User: How can a nanobody grip a surface that mixes greasy side chains, charges and polar backbone, when every polar group it buries must give up water? The target is a BrnT family toxin from Calothrix elsteri.

Target sequence: MKFDWDTNKAASNLSKHGVSFEEAQTVFDDSLYVDFYDPEHSVNEERYLIVGESKRGRLLIVSYTERGDSIRLISARELTRLEREIYEER

Starting nanobody: QVQLQESGGGLEQPGGSLRLSCATSGVRLRDYNVGWYRQAPGKQRELVATFVTDFLIYYADFVEGRFTISRDNAKNTVYLQMNGLRPEDTAVYYCHALSFRRRGRPRREYWGQGTQVTVSS

Backbone model:
């Protein structure tokens, strides 16, 4: 699976959320995850959210879109404590 | 086999309320993203509300706080409580389930048959 992203968005995301997109892409390797259509941010392309564990052991929520055979990362953040509790009780 | 069955539609007056139910079988709600779409005559099917994850819910802008999605995992049922109904809410409402994405595999998508909601003008 191929990943790309806007480098300015990646830098902003790291500053704001403490999550690099290099870490965020690892979520796609480790988990059966839930993804939904993200209509709030969908204009001319479908956007999705994935929740799962990164290779650094953190639960992340990652916004992405599909571009042919590649995944474009849009944003990523760690789950809050409440969100983690709900997710882990699955 | 996956089945989704809606109920609770009907005729209502402006300002009235309806509660839609989607009974699911062949899936565990925890394994699918389940929500509600609607389609008015001559319009495209549009998202109303959905569970994005176990802890995130999305509502379309036109809902304007009038509808609430909820679920009961023990009963495998998802609900849409619709308050403050308007004539423009008239549509067939569909339950929709979307499976997890896996690399190189298409998502599996399931639809119910729909339940008619009619709000008189």
């Amino acid at each position: 699976m191929k990943f790309d992203w806007d480098t300015n968005k990646a830098a902003s995301n790291l500053s704001k959320h403490g999550v690099s997109f290099e870490e965020a892409q690892t979520v796609f390797d480790d988990s059966l995850y839930v993804d939904f259509y993200d209509p709030e941010h969908s204009v001319n392309e479908e956007r999705y959210l994935i929740v799962g564990e990164s290779k650094r052991g953190r639960l992340l929520i990652v916004s992405y879109t599909e571009r042919g055979d590649s995944i474009r990362l849009i944003s990523a953040r760690e789950l809050t404590r409440l969100e983690r509790e709900i997710y882990e009780e699955r | 086999q996956v089945q989704l069955q809606e109920s609770g539609g009907g005729l209502e007056q402006p300002g009235g309320s309806l509660r839609l139910s989607c009974a699911t079988s062949g899936v565990r709600l925890r394994d699918y993203n389940v929500g509600w779409y609607r389609q008015a005559p001559g319009k495209q099917r549009e998202l109303v509300a959905t569970f994005v994850t176990d802890f995130l819910i999305y509502y379309a802008d036109f809902v304007e706080g009038r509808f609430t999605i909820s679920r009961d995992n023990a009963k495998n049922t998802v609900y849409l409580q619709m308050n403050g109904l308007r004539p423009e809410d008239t549509a067939v409402y569909y339950c929709h389930a979307l499976s997890f994405r896996r690399r190189g595999r298409p998502r599996r998508e399931y639809w119910g048959q729909g339940t008619q909601v009619t709000v008189s003008s």

Advisor: It has to match shape while replacing those lost hydrogen bonds. All structures and binding verdicts here are predicted, with nothing measured. Numbering runs sequentially along each chain, without an antibody scheme, and mutations are always in the binder. Each variant is compared with the incumbent, the best design so far. Initially that is the starting nanobody, which has no reliable pose.

User: What does N33L + R103M do, in CDR1 and CDR3?

Advisor: Neither original residue has dependable contacts. The pair is computed to be unfavorable. The variant also fails to settle on the target, so there is no interface to explain why.

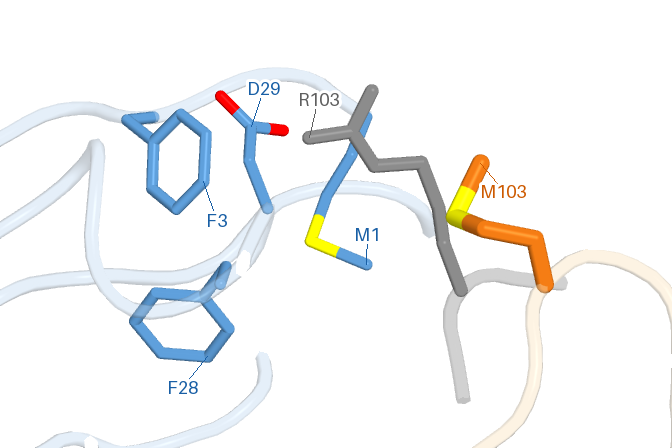
R103M near target M1, F3, F28 and D29, with the old side chain gray, the new one orange and target residues blue. Each close-up shows one of several predicted models, with close polar atoms joined by dashes; the description keeps to bonds found in a majority of the models.

User: And F51Y, in CDR2?

Advisor: F51 has no known partner either. The score is essentially unchanged. Adding a hydroxyl leaves the pose uncertain, and the starting design stays.

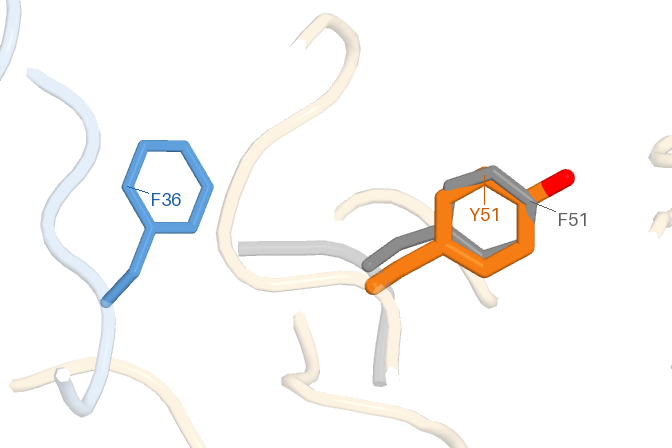
F51Y beside target F36.

User: What about V52S, next door?

Advisor: V52 likewise has no trustworthy contacts. This variant is more likely to bind, by the model, and becomes the incumbent. A pose emerges in which S52 hydrogen-bonds to the backbone of target D35 and rests against target F36. A small hydroxyl-bearing residue probably suits this exposed strand, whose backbone valine's side chain cannot satisfy.

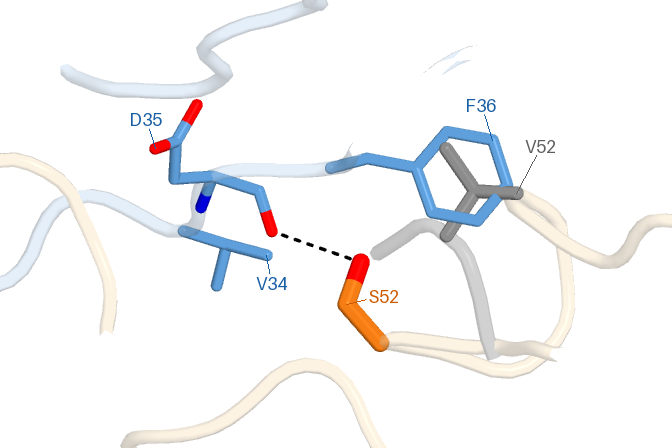
V52S with target V34, D35 and F36, the old binder overlaid on the new pose.

User: How does S52P + R103I fare?

Advisor: S52 makes the contacts just described, while R103 lies against target M1 and forms a salt bridge with target D29. The variant is far inferior by the score, and its pose becomes unreliable. Proline removes the hydroxyl and constrains the loop, a plausible cause, though the arginine is lost too.

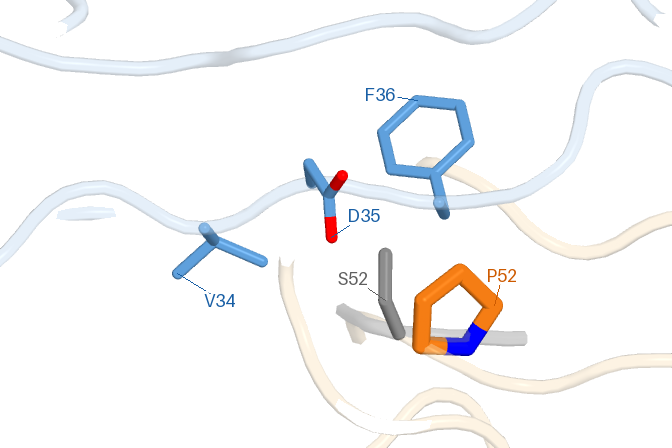
S52P beside target V34, D35 and F36.

User: What happens with N33Q + R101M?

Advisor: Binder N33 hydrogen-bonds to the backbone of target D35 and Y37 and touches F36. R101 contacts target M1, pairs with E66, and bonds through its backbone to target Y33 and D35. Changing both is computed to be strongly unfavorable. No convincing pose remains. Disturbing two anchors at once may be too much for this incumbent, but neither can be singled out.

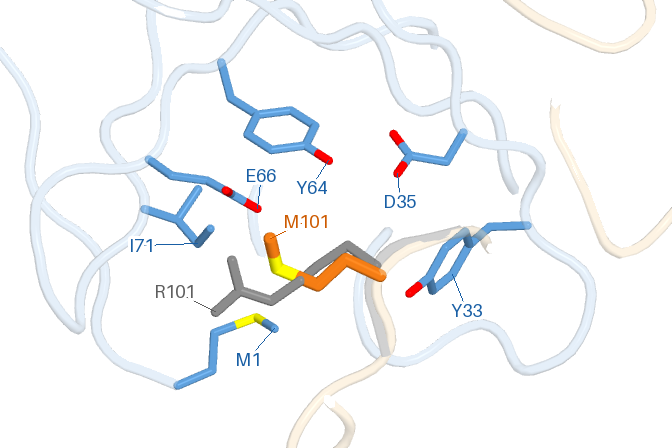
R101M with target M1, Y33, D35, Y64, E66 and I71, the variant overlaid on the earlier pose.

User: And N33Y + D54K?

Advisor: N33 holds the target's strand as before, and D54 in CDR2 only grazes target I86. By the model, this variant is much less likely to bind. It has no settled placement. Replacing a hydrogen-bonding amide with a bulky ring could be responsible, as could the charge reversal.

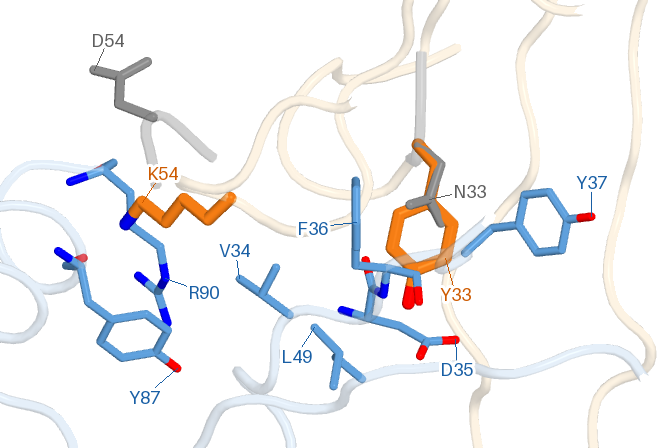
N33Y + D54K near target D35, F36, Y37, Y87 and R90, the variant overlaid on the earlier pose.

User: What comes of V34I + T53I?

Advisor: Binder V34 makes no lasting contact, and T53 just brushes target V34, I86 and R90. The pair is superior by the score and is carried forward. I34 still has no steady partner, but I53 meets target F36 in a shifted pose. Binder D31 and D54 gain salt bridges to target R90, while S52 loses its bond to target D35. Added hydrophobic contact may help, although I34 could also contribute by adjusting the loop.

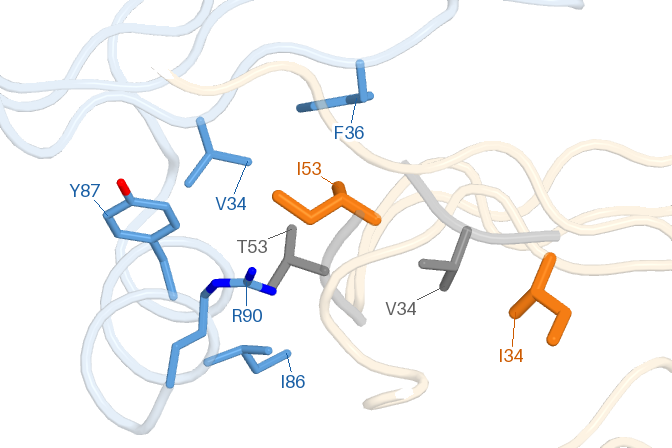
V34I + T53I with target V34, F36, I86, Y87 and R90.

User: How about R30G + L56F?

Advisor: R30 in CDR1 leans on target R90 and bonds to it through its backbone. L56 in CDR2 skims target F36, L49 and I61. The result is inferior by the score. F56 presses against all of those and target V51, but G30 loses contact, the pose moves, and binder D31 parts from R90. Glycine's flexibility or the ring's bulk may outweigh the extra packing.

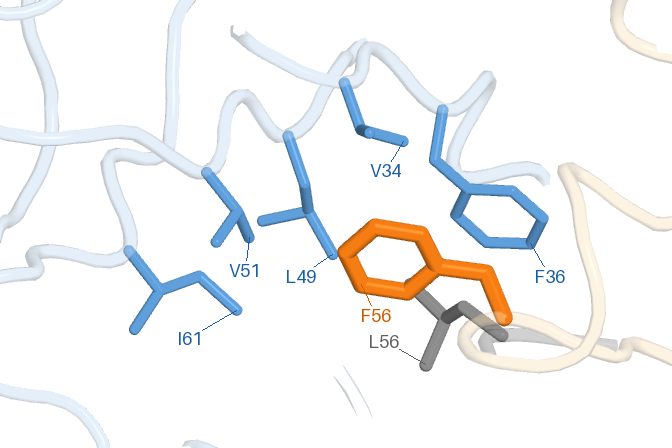
L56F with target V34, F36, L49, V51 and I61, the old binder overlaid on the new pose.

User: What does S52W do?

Advisor: In this incumbent, S52 simply sits against target F36. Tryptophan is computed to be highly unfavorable, and the model can no longer place the binder with confidence. There is probably no room for a large ring so near the strand.

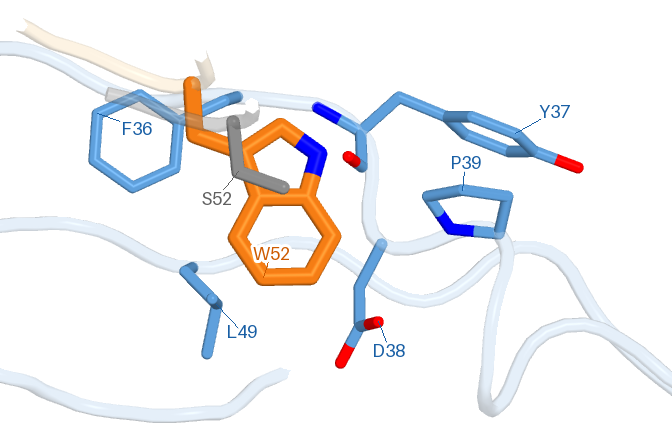
S52W near target F36, Y37, D38, P39 and L49.

User: And F100L + R103K, both in CDR3?

Advisor: F100 covers target V34 and F36, and R103 now hydrogen-bonds to the backbone of target F28. This variant is less likely to bind, by the model. The pose shifts, leaving L100 against target D35 and K103 against target M1, while binder R30 and D31 lose their bonds to target R90. Leucine may cover the hydrophobic patch less well, though the lysine could share the blame.

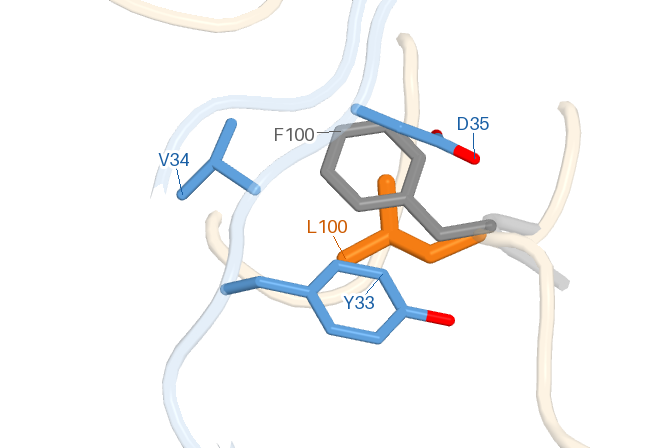
F100L with target Y33, V34 and D35, the old binder overlaid on the new pose.

User: What about D54P + F100S?

Advisor: D54 touches target I86 and pairs with R90, while F100 covers target V34 and F36. The combination is computed to be unfavorable. Both new residues touch F36, but their predecessors' other contacts are gone. Serine offers little hydrophobic surface and proline may distort CDR2, so either could account for it.

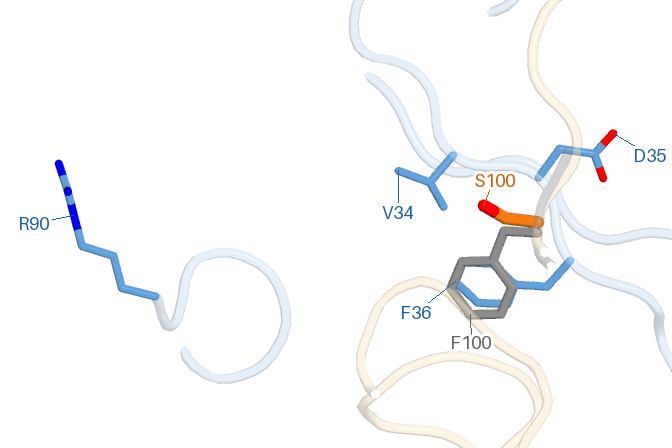
F100S near target V34, D35, F36 and R90.

User: Does R30K change anything?

Advisor: R30 has its packing and backbone bond with target R90. The score comes out about level, so the incumbent stays. K30 has no steady contact, and binder D31 loses its salt bridge as the pose shifts, but S52 regains the backbone of target D35. These CDR1 links to R90 therefore look replaceable.

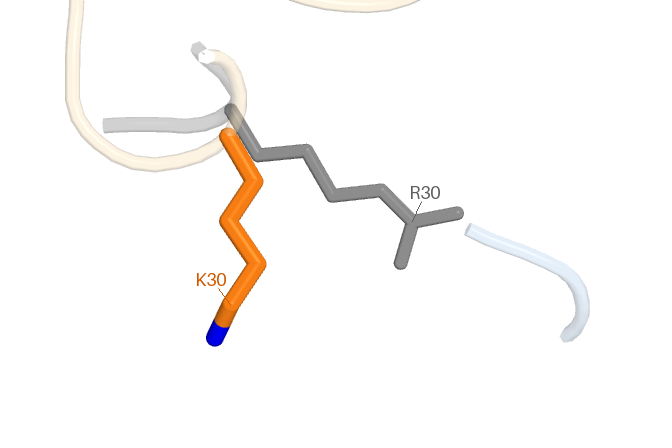
R30K, the old binder overlaid on the new pose, with no target residue close enough to draw.

User: How does F55L + F100I turn out?

Advisor: F55 in CDR2 nestles against target L79, E83 and I86, and F100 lies on target V34 and F36. The model makes this variant far less likely to bind. It has no dependable pose. Both replacements are hydrophobic, which suggests that ring size or shape matters at one or both positions.

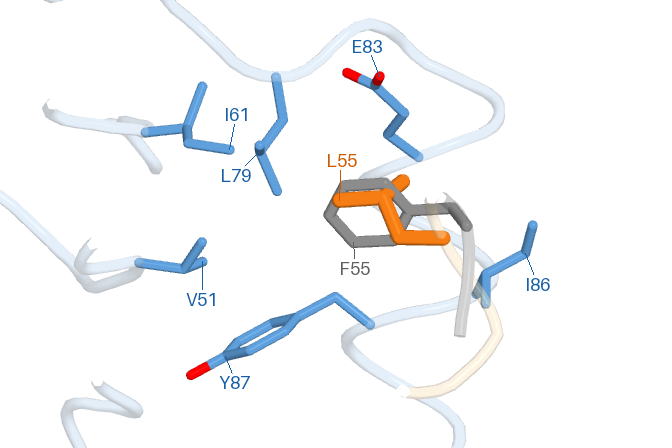
F55L with target V51, I61, L79, E83, I86 and Y87, the variant overlaid on the earlier pose.

User: And N33Q + D54A?

Advisor: Binder N33 now touches target Y37 and bonds to its backbone, while D54 contacts target I86 and pairs with R90. This variant is far superior by the score and takes over as incumbent. Q33 keeps the Y37 contacts and also reaches F36. A54 stays on I86, S52 recovers its bond to target D35, and binder I53 and F55 gain target V34 and V51, respectively.

The salt bridges to R90 disappear, so close packing along the strand may be worth more. The credit cannot be divided, and N33Q's earlier appearance in a losing pair suggests that context matters.

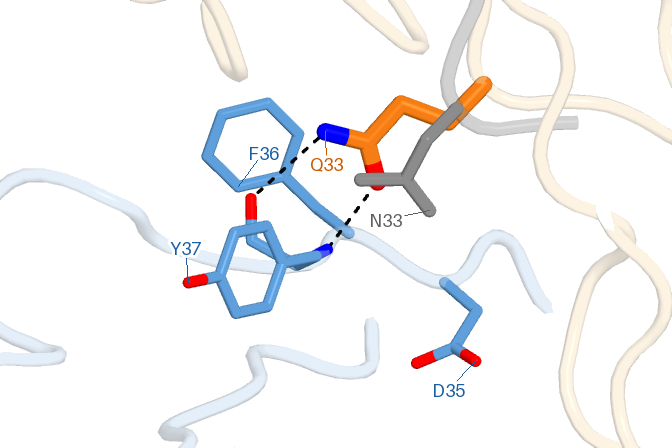
N33Q with target D35, F36 and Y37, the old binder overlaid on the new pose.

User: What does T50V + L98Y do?

Advisor: T50 in CDR2 rests on target P39, and L98 in CDR3 lightly touches target Y37. The pair is computed to be markedly unfavorable. V50 contacts target F36 instead, Y98 only grazes target Y48, and binder R102 stops packing against target Y33. The larger ring may disturb CDR3, but these contacts hardly explain so large a drop.

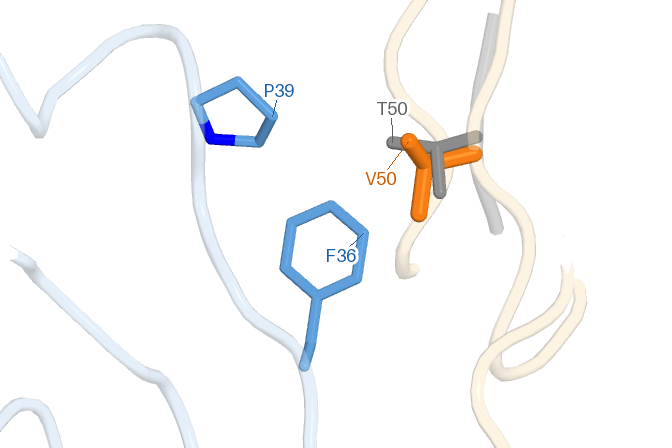
T50V beside target F36 and P39.

User: What about R101M + R103T?

Advisor: R101 touches target M1, E66 and I71, pairs with E66, and makes backbone bonds to target Y33 and D35. R103 forms a salt bridge with target D29. The variant is more likely to bind, by the model, and is kept. M101 settles among target M1, F28 and I71 and retains the D35 bond, binder R102 picks up a backbone bond to Y33, and T103 has no steady partner.

Methionine plausibly suits this greasy cluster, although its effect is not isolated. Q33 and M101 lost together earlier, so the intervening mutations or T103 apparently change what is tolerated.

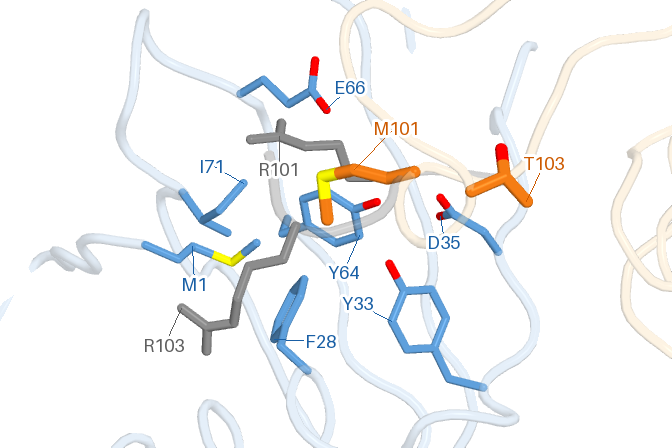
R101M + R103T with target M1, F28, Y33, D35, Y64, E66 and I71.

User: And F55S + R105K?

Advisor: F55 is surrounded by target V51, L79, E83, I86 and Y87, and R105 in CDR3 bonds to the backbone of target G68. By the score, this variant is greatly inferior. S55 barely reaches I86, K105 only brushes target E66 and G68, and the shifted pose breaks binder S52's bond to target D35. Emptying the ring's pocket is the likeliest cause, with the lost G68 bond possibly adding to it.

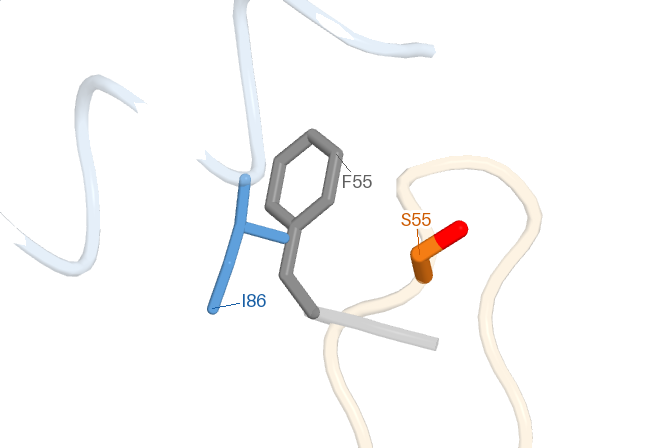
F55S near target I86, the old binder overlaid on the new pose.

User: How does I53L compare?

Advisor: I53 lies against target V34 and R90. The mutation is computed to be roughly neutral and is not adopted. Leucine touches the same residues, so the exact branching seems unimportant.

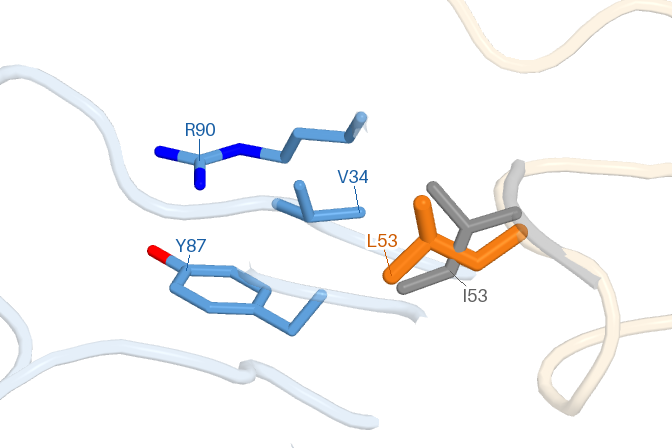
I53L with target V34, Y87 and R90.

User: What happens with F100Y + R105P?

Advisor: F100 now sits on target V34 and D35, and R105 bonds to the backbone of target G68. Binding is much less likely, by the model. Y100 keeps only D35, and P105 has no lasting contact. The hydroxyl may fit poorly, or proline may bend CDR3 while removing the G68 bond.

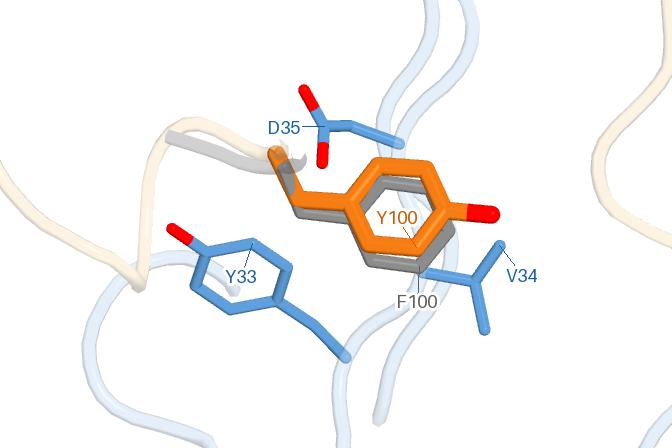
F100Y with target Y33, V34 and D35.

User: Which design is best overall, and what does this target want?

Advisor: The best carries N33Q + V34I + V52S + T53I + D54A + R101M + R103T. It is far superior to the start by the score, with a confidently predicted interface.

Final sequence: QVQLQESGGGLEQPGGSLRLSCATSGVRLRDYQIGWYRQAPGKQRELVATFSIAFLIYYADFVEGRFTISRDNAKNTVYLQMNGLRPEDTAVYYCHALSFMRTGRPRREYWGQGTQVTVSS

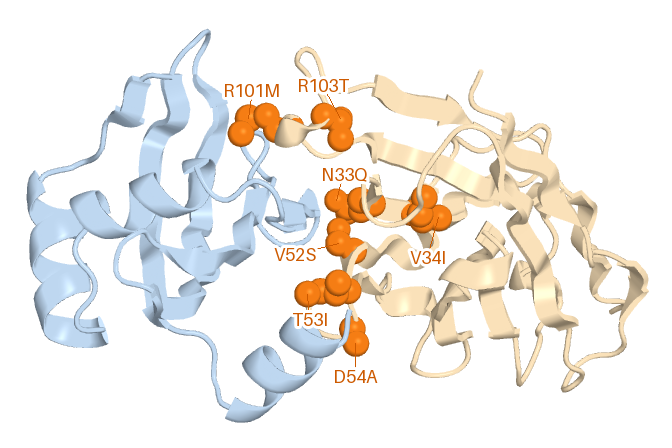
The final complex, with the target pale blue, the binder pale orange and side chains that differ from the start as orange spheres.

The predictions favor hydrogen bonds to the target's backbone around D35 and Y37, flanked by hydrophobic packing. That means a small serine at binder position 52, the clearest single gain, and an amide at 33, with glutamine in the best design. They favor phenylalanine at 55 against the target's helix, phenylalanine at 100 over target V34, isoleucine or leucine at 53, and, in this background, alanine at 54 and methionine at 101.

Around that core, binder L47, T50 and Y58 meet target P39, and L56 meets target F36 and L49. Binder R102 holds target Y33, R105 bonds to target G68, and R107 pairs with target D35 and E66, though none of these is tested alone.

The predictions argue against bulk at 52 and, on the evidence of paired mutations only, against loop prolines or replacing either phenylalanine. Salt bridges need not be preserved for their own sake, since those to target R90 and D29 vanish as the computed ranking improves.